The binder covers a strand near the start of the target chain, the loop that follows it, and a strand close to the chain's end. Much of this surface is positively charged, with nonpolar patches and exposed strand backbone between the charges. The target is a TonB C-terminal domain-containing protein from Acidobacteriota, possibly one domain of a longer protein, and the binder is a nanobody. Nothing here has been measured at the bench: structures and effects on binding alike are computed.

Target sequence: MRVTYTPKPSYTDSARQNQVQGKVTLRVTFLASGGIGNISTVKGLPNGLTEQAIAAARAIRFTPAMVNGQPRSVTRQVEFNFAIY

Starting nanobody: EVQLVESGGGLVQAGGFLRLSCELRGSTDDNYFDAWFRQAPGKEREFVAGMQYVTIYAEFVKGRFTISRDNAKSTVYLQMSSLKPEDTAIYFCAREKAAISPDLVGTKPYWGRGTQVTVSS

The predicted pose of the binder on its target:
Amino acid sequence: MRVTYTPKPSYTDSARQNQVQGKVTLRVTFLASGGIGNISTVKGLPNGLTEQAIAAARAIRFTPAMVNGQPRSVTRQVEFNFAIY
Amino acid sequence: EVQLVESGGGLVQAGGFLRLSCELRGSTDDNYFDAWFRQAPGKEREFVAGMQYVTIYAEFVKGRFTISRDNAKSTVYLQMSSLKPEDTAIYFCAREKAAISPDLVGTKPYWGRGTQVTVSS
């Protein structure tokens, strides 16, 4: 599998105001069809940041994993780091 | 021209640790997705970890490996711990220029030559 596009996740106004920082960890299924499948949350953040990470994960573009020349669905851990500087 | 040089491989006992390095000569630009792949004998090359704005790990990593980047040294690292004999492979770093928008087609990746990791039981 080759990732060809990752969006930059957006802060929410409330998360910025409350200075929420850290990592959101998702499990994302990258389908053999080239689409994004199931997304489950391993570790979230409050104030809408988990929701922002899920939205960004759905916009990831990729070339599907290939096994013996056939596309395969794979599940991977995806981490989003939110920091205020 | 972009060149990728891996180092840090070697022989280690099960349960041990290694840090792989990939020197990214010719660029420190943030517009790249940098990744580690591995290939064991008789198997296809498989994704291990990659990073740009997000970090992505293969399921088999299960928190044992950490990818990181030091832009000052133009180097991408793979910190490996709790190593198992099934981690034995040639580890390759790769760099792909990420598309600026979802409507653009990405470029062909640059590959390193690989570094051998051997984990004994």
């Amino acid at each position: 599998m080759r990732v060809t596009y990752t969006p930059k996740p957006s802060y929410t106004d409330s998360a910025r105001q409350n200075q929420v920082q850290g990592k959101v960890t998702l499990r994302v299924t990258f389908l053999a069809s080239g689409g994004i499948g199931n997304i489950s949350t391993v570790k979230g953040l409050p104030n809408g940041l988990t929701e922002q990470a899920i939205a960004a994960a759905r916009a990831i573009r990729f070339t599907p994993a290939m096994v013996n020349g056939q596309p395969r669905s794979v599940t991977r851990q995806v981490e989003f780091n939110f920091a205020i500087y | 021209e972009v060149q990728l040089v891996e180092s840090g491989g070697g022989l280690v006992q099960a349960g041990g640790f290694l840090r792989l390095s990939c020197e990214l000569r010719g660029s420190t630009d943030d517009n790249y997705f940098d990744a580690w792949f591995r290939q064991a004998p008789g198997k296809e090359r498989e994704f291990v970890a990659g990073m740009q704005y997000v970090t992505i790990y293969a399921e088999f990593v299960k928190g044992r490996f950490t990818i990181s980047r030091d832009n000052a040294k133009s180097t991408v690292y793979l910190q490996m711990s709790s190593l198992k004999p099934e981690d034995t492979a040639i580890y390759f770093c790769a760099r792909e220029k990420a598309a600026i928008s979802p409507d653009l087609v990405g470029t062909k990746p640059y590959w390193g030559r690989g570094t051998q990791v051997t984990v004994s039981s």

Numbering is sequential along each chain, not an antibody scheme. In the starting model, CDR2 does much of the work. The backbones of binder T55 and Y57 pair with those of target E79 and Q77, while the side chains of V54, I56 and Y57 lie against target T6, R76, V78, E79 and F80. Binder Y53 rests on target P7 and K8. From CDR3, E96 forms a salt bridge with target R2, A99 pairs backbone to backbone with target T4, and P102 touches target Y5 and R61. F33, in CDR1, sits against target V3.

The first variant is E59W, near the end of CDR2. E59 forms a salt bridge with target R27 and touches T75. The variant scores level with the starting design, which remains the running best. W59 lies against target R27, R76 and Q77, so broad aromatic contact probably makes up for the lost charge pair.

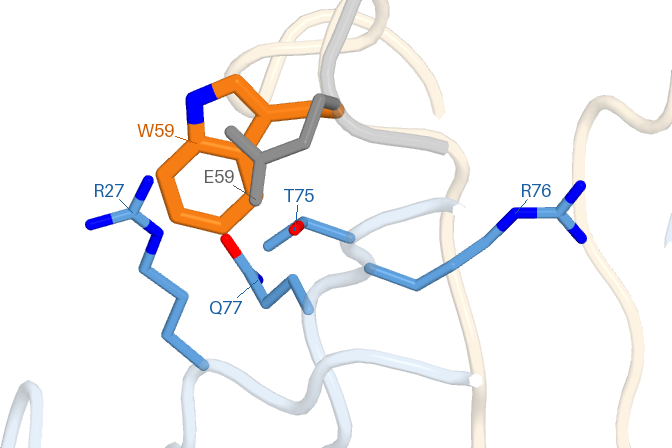
E59W in CDR2, with the old side chain in gray, the new one in orange and target residues R27, T75, R76 and Q77 in blue. Throughout, dashed lines are the polar contacts of just the one model drawn; only those that persist from model to model count as bonds in the text.

I56N changes a CDR2 residue whose nonpolar side chain rests on target R76 and V78. Predicted binding is far weaker, and E59 and I56 both stay. The model offers no reliable placement for N56, so its contacts can't be read. A likely reason is that a polar amide is a poor partner for V78.

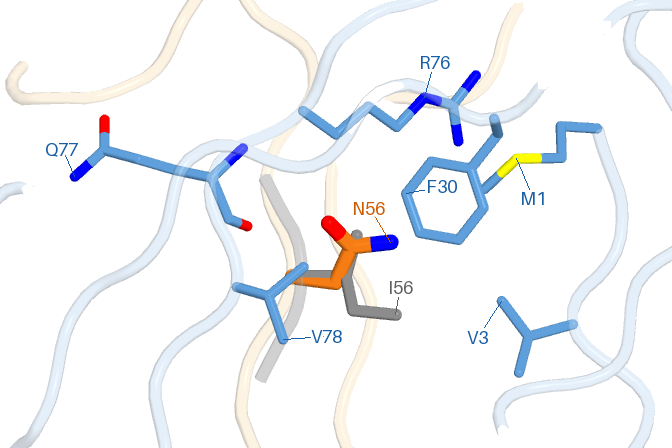
I56N laid onto the earlier design's pose, with target residues M1, V3, F30, R76, Q77 and V78.

The next variant pairs F33A in CDR1 with T107S in CDR3. F33 touches target V3, and the backbone of T107 hydrogen-bonds to target R2. The pair scores far below the running best, which is unchanged. The binder settles in a different pose, neither new residue keeps a steady contact, and the bonds from Q52 to T6 and from A99 to T4 go too. Losing the F33 ring may loosen this end, but the two swaps can't be separated.

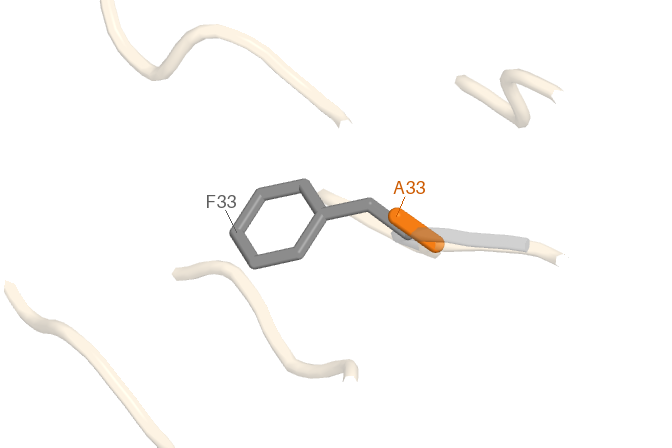
F33A, with the old binder laid onto the new pose and no target residue close enough to be drawn.

Three swaps come together in I56T, Y57F and P109A. I56 covers target R76 and V78, Y57 pairs with the backbone of Q77 and touches E79, and P109 in CDR3 sits on R2. Predicted binding drops by a large margin, and none of the three is kept. With no dependable pose, the contacts don't show which swap does the harm.

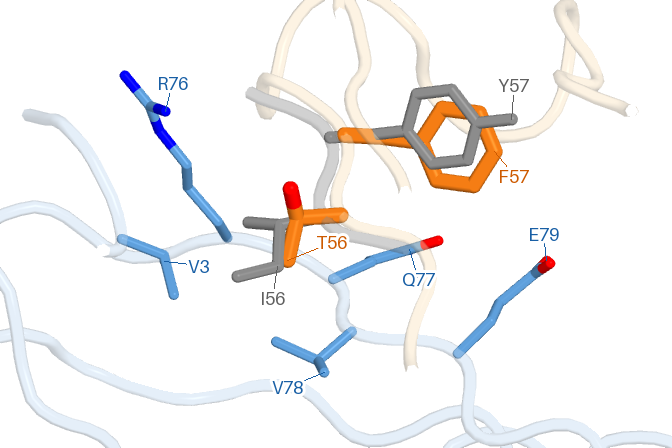
I56T and Y57F in CDR2, with target residues V3, R76, Q77, V78 and E79.

Another triple combines F33I, Y53E and P102Y. F33 touches target V3, Y53 rests on P7 and K8, and P102 touches Y5 and R61 and hydrogen-bonds to R61 through its own backbone. This variant also scores far below the running best, so the original three residues remain. Its interface isn't confidently modelled. E53 gives up an aromatic ring beside P7, a plausible cost, though the loss can't be pinned on any one swap.

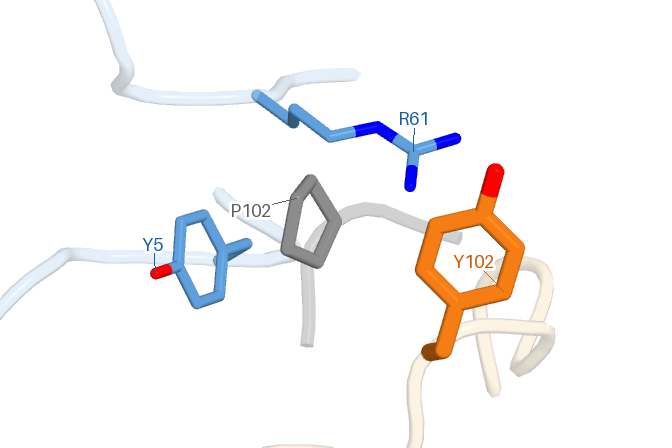
P102Y in CDR3 laid onto the earlier design's pose, with target residues Y5 and R61.

I56T is now tried alone, at the residue that covers target R76 and V78. Again predicted binding is far weaker, and I56 stays. The pose can't be trusted in detail, but this single swap is enough for a large loss. T is smaller and more polar than I, which probably suits V78 less well.

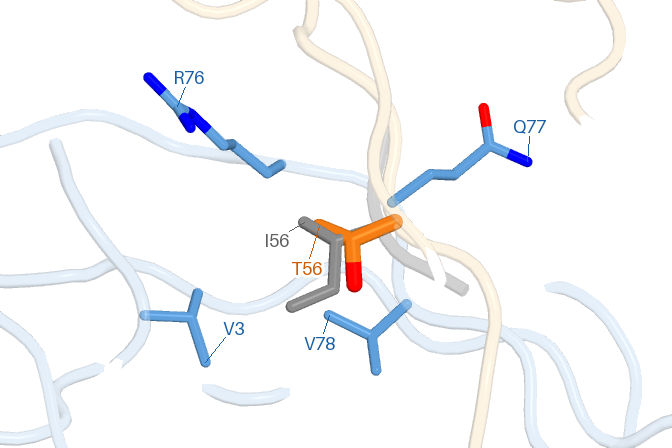
I56T laid onto the earlier design's pose, with target residues V3, R76, Q77 and V78.

E59M returns to the position that forms the salt bridge with target R27 and touches T75. It scores above the running best and replaces it, so M59 is carried forward. M59 lies along target R27, T75, R76 and Q77. Its long nonpolar side chain probably gains more from that spread of contact than it loses with the charge. Nearby, Q52 and Y53 gain hydrogen bonds to T6, while P102 lets go of Y5 and its bond to R61.

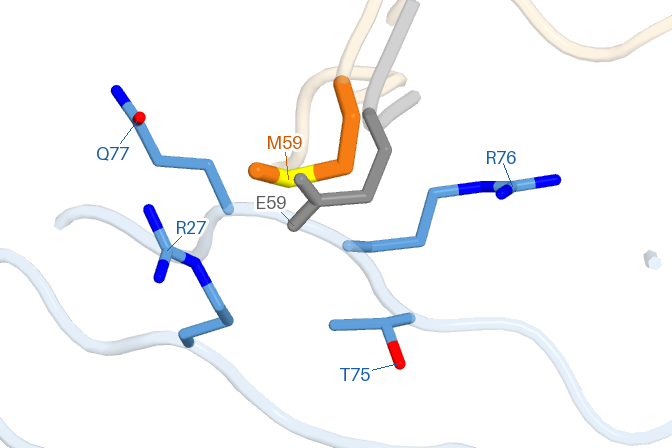
E59M in CDR2, with target residues R27, T75, R76 and Q77.

V54G removes a CDR2 side chain that touches target T6 and F80. The variant scores far below the running best, and V54 is retained. No firm pose emerges for G54. With no side chain it can't fill the space beside F80, and glycine may also make the loop too flexible.

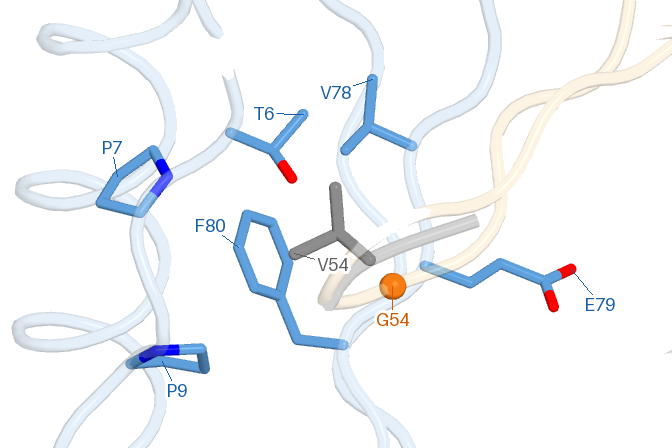
V54G laid onto the earlier design's pose, with target residues T6, P7, P9, V78, E79 and F80.

Y57S keeps a hydroxyl but drops the ring that lies against target E79; the Y57 backbone also pairs with Q77. Predicted binding is much weaker, and Y57 stays. The backbone pairing with Q77 survives, so it isn't sufficient by itself. The missing ring is the likely cause, and neighbouring Y53 also loses its bond to T6 and its contact with P7.

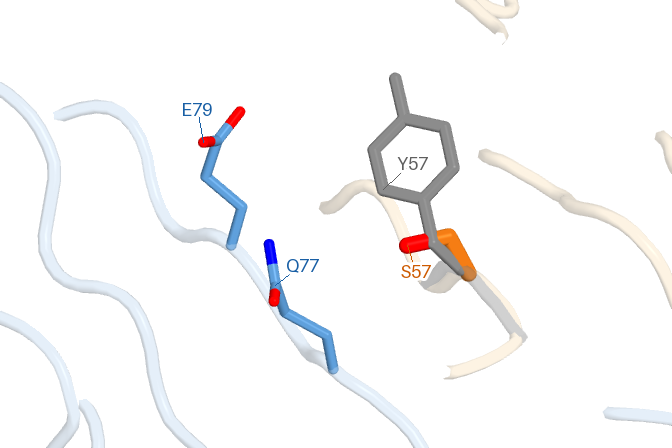
Y57S in CDR2, with target residues Q77 and E79.

T55S and A99G are tried together. Both old residues meet the target through backbone pairing, T55 with E79 and A99 with T4. The variant comes out about even with the running best, and neither swap is adopted. Both pairings remain, which fits the small changes in side chain. V54 gains contact with V78, while F33 loses T6.

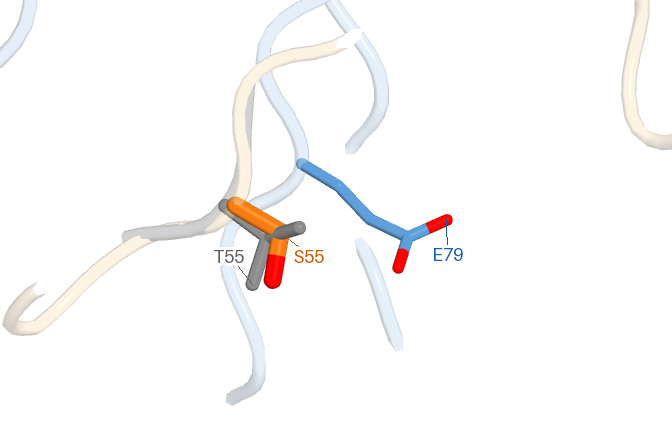
T55S in CDR2, with target residue E79.

Y53R, I56V and P102V form the next variant. Y53 rests on target P7 and K8 and hydrogen-bonds to T6 through its backbone, I56 covers V3, R76 and V78, and P102 has only a marginal contact with R61. The score falls far below the running best, which keeps all three original residues. No reliable interface is modelled. A positive R53 beside K8 is an obvious suspect, but the swaps aren't isolated.

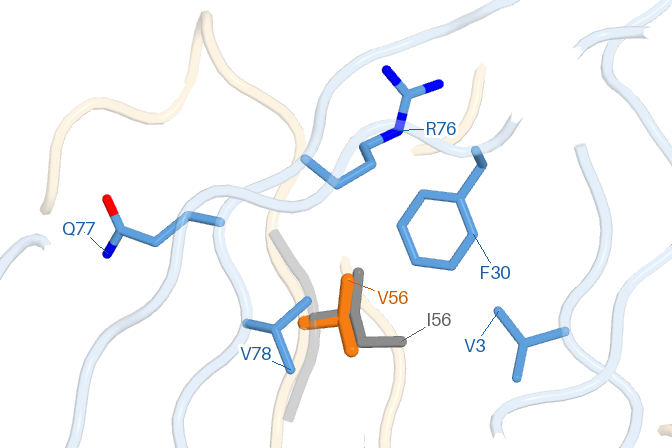
I56V laid onto the earlier design's pose, with target residues V3, F30, R76, Q77 and V78.

Y53W and V54F enlarge two neighbours in CDR2. Y53 sits on target P7 and K8 with a backbone bond to T6, and V54 touches T6 and F80. Predicted binding is stronger than that of the running best, so W53 and F54 join M59. W53 stays on P7 and K8, while F54 spreads over T6, P7, P9, A56, I60, V78 and F80. The added nonpolar contact probably helps, though the pair can't be divided into separate effects.

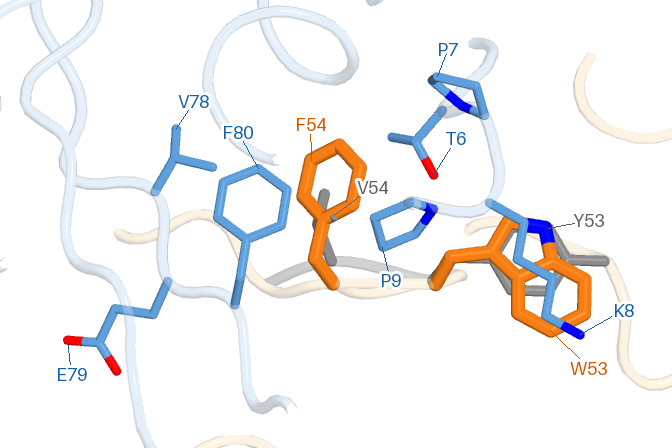
V54F and Y53W in CDR2, with target residues T6, P7, K8, P9, V78, E79 and F80.

W53I is combined with T107S. W53 rests on target P7 and K8, and the T107 backbone hydrogen-bonds to R2. The variant scores far below the running best, so W53 and T107 remain. The pose moves, I53 keeps only a slight contact with T6, and S107 has no steady partner. I lacks the flat ring that suits P7 and K8, a probable part of the loss, but T107S may contribute.

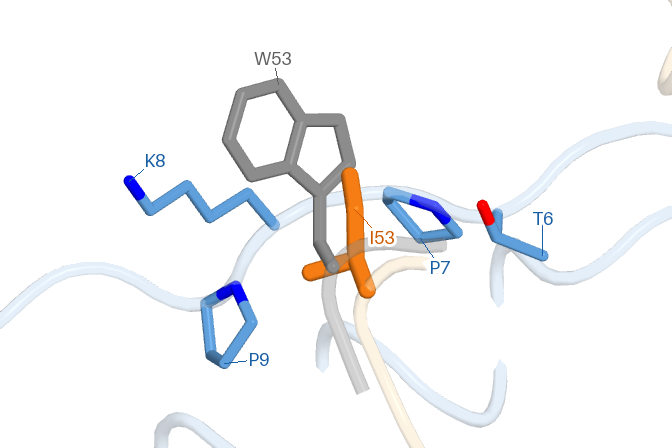
W53I in CDR2, with target residues T6, P7, K8 and P9.

F33L and P109S affect CDR1 and CDR3. F33 touches target V3 and T6, and P109 sits on R2. Predicted binding is again far weaker, and both old residues stay. S109 makes a hydrogen bond to R2, but L33 only grazes V3, and Q52 loses its bonds to T6. The smaller, nonaromatic L33 may hold this corner less well, although neither swap is tested alone.

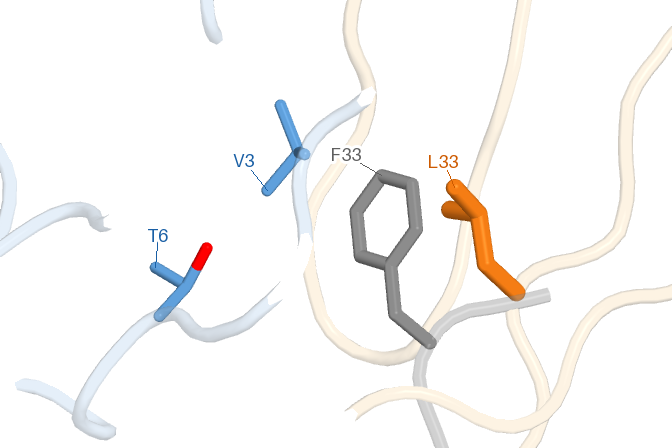
F33L in CDR1, with target residues V3 and T6.

F54A, K97R and A99G come as a set. F54 covers T6, P7, P9, A56, I60, V78 and F80 on the target, K97 has no steady target contact, and the A99 backbone pairs with T4. The set scores above the running best, and all three swaps are carried forward. A54 keeps T6 and F80 and adds a backbone bond to T6, G99 bonds through its backbone to R61 instead of T4, and R97 still touches nothing steadily. The contacts don't explain the gain, nor show which swap brings it.

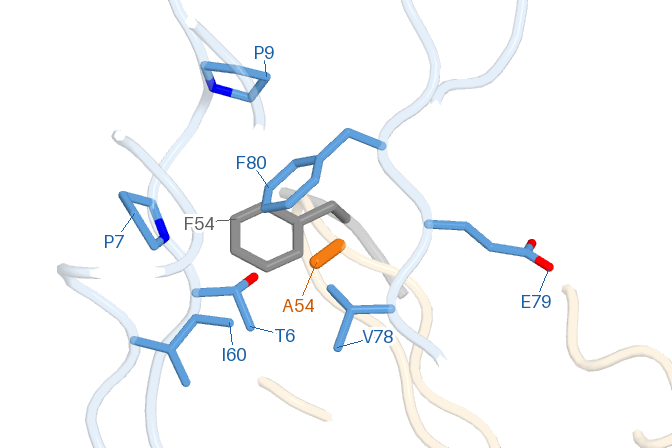
F54A in CDR2, with target residues T6, P7, P9, I60, V78, E79 and F80.

Three tyrosines arrive at once in F33Y, M59Y and E96Y. F33 touches target V3 and T6, M59 lies along R27, T75, R76 and Q77, and E96 forms a salt bridge with R2 while touching T4. Predicted binding falls sharply, and none is kept. Y59 makes only light contact with T75 and R76, Y33 no longer reaches T6, and Y96 touches R2 without a charge to pair with it. Each could matter, and the variant can't rank them.

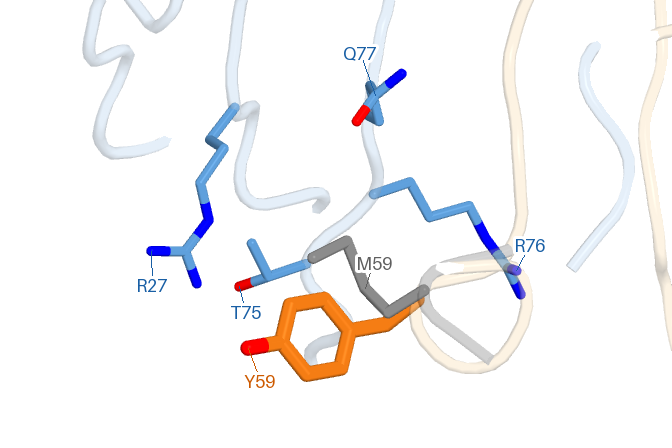
M59Y in CDR2, with target residues R27, T75, R76 and Q77.

Y57D replaces the ring that lies against target E79, at the residue whose backbone pairs with Q77. The variant scores far below the running best, and Y57 stays. Its pose is too uncertain to list contacts. Besides losing the ring, D57 would bring a negative charge close to E79, which probably repels it.

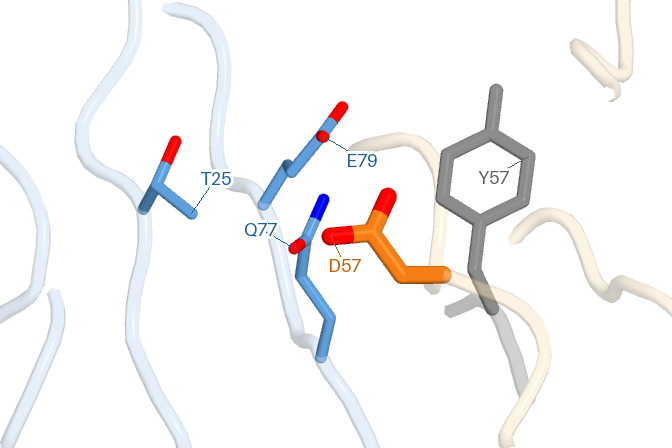
Y57D laid onto the earlier design's pose, with target residues T25, Q77 and E79.

A54F puts the large ring back, by itself, where A54 touches target T6 and F80 and bonds to T6 through its backbone. Predicted binding is far weaker, so A54 remains. F54 does reach T6, V78 and F80, but F33 loses T6, F37 loses R2, and Q52 loses its bond to the T6 backbone. The ring may be too bulky in the present setting.

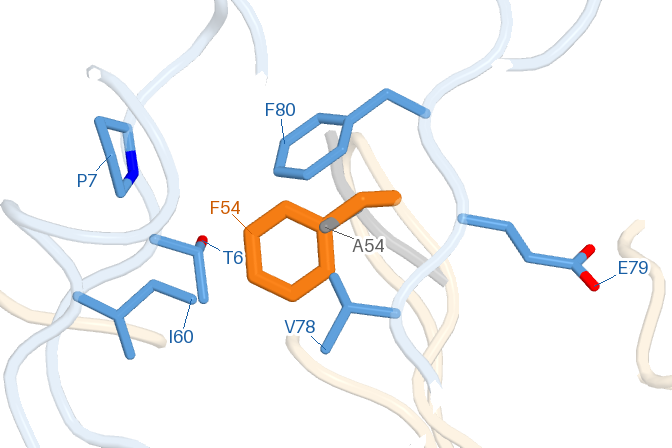
A54F in CDR2, with target residues T6, P7, I60, V78, E79 and F80.

A54F appears again with M59E and E96S. A54 touches T6 and F80, M59 lies along R27, T75, R76 and Q77, and E96 pairs with R2 and touches T4. This variant also scores far below the running best, and nothing changes in it. No trustworthy pose is available. A54F alone already costs as much in rank, so the share of the other two stays unknown.

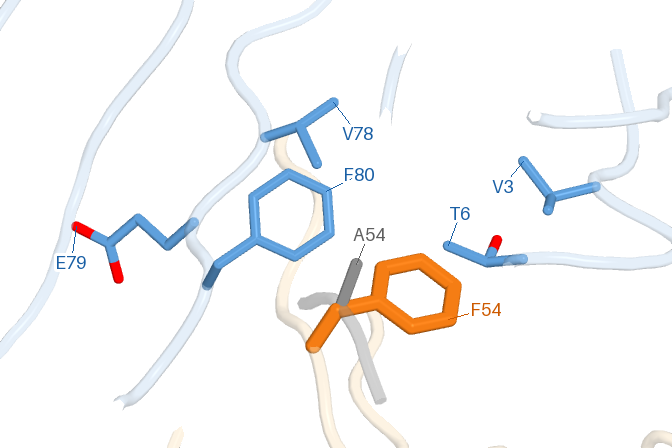
A54F in CDR2, with target residues V3, T6, V78, E79 and F80.

The overall best is therefore the design carrying Y53W, V54A, E59M, K97R and A99G relative to the start, and it scores far above the starting nanobody.

Final nanobody: EVQLVESGGGLVQAGGFLRLSCELRGSTDDNYFDAWFRQAPGKEREFVAGMQWATIYAMFVKGRFTISRDNAKSTVYLQMSSLKPEDTAIYFCARERAGISPDLVGTKPYWGRGTQVTVSS

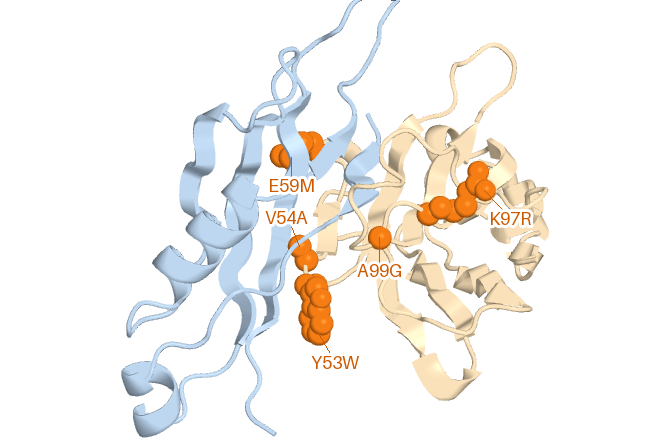
The whole final complex, with the target in pale blue, the binder in pale orange and the side chains that differ from the start as orange spheres.

The predictions favor a binder whose CDR2 runs along target Q77 and E79 with its backbone paired and its side chains well matched. Position 56 wants a nonpolar side chain against V3, R76 and V78: I works, while N and T each cost a lot alone, and V is tested only in company. Position 57 wants the Y ring beside E79, since S and D both fail even as single swaps. F there remains unresolved.

Position 59 favors a long, flexible nonpolar side chain. M beats E, W merely equals E, and Y does poorly only alongside other swaps. Position 53 favors a large aromatic over P7 and K8; W arrives in a winning pair, and E, R and I appear only in losing combinations. Position 54 depends on its setting. G is poor, F is accepted beside W53 at first, yet A is much better than F once R97 and G99 are present.

Elsewhere the evidence is looser. Keeping F33 near V3 and T6, E96 paired with R2, and T107 and P109 near R2 is the safer course, because every variant that changes them loses, though always with other swaps. T55S with A99G is harmless, so those two positions seem to tolerate small side chains. The main things to avoid are polar replacements at 56, loss of the ring at 57, and the assumption that more contact always means stronger predicted binding.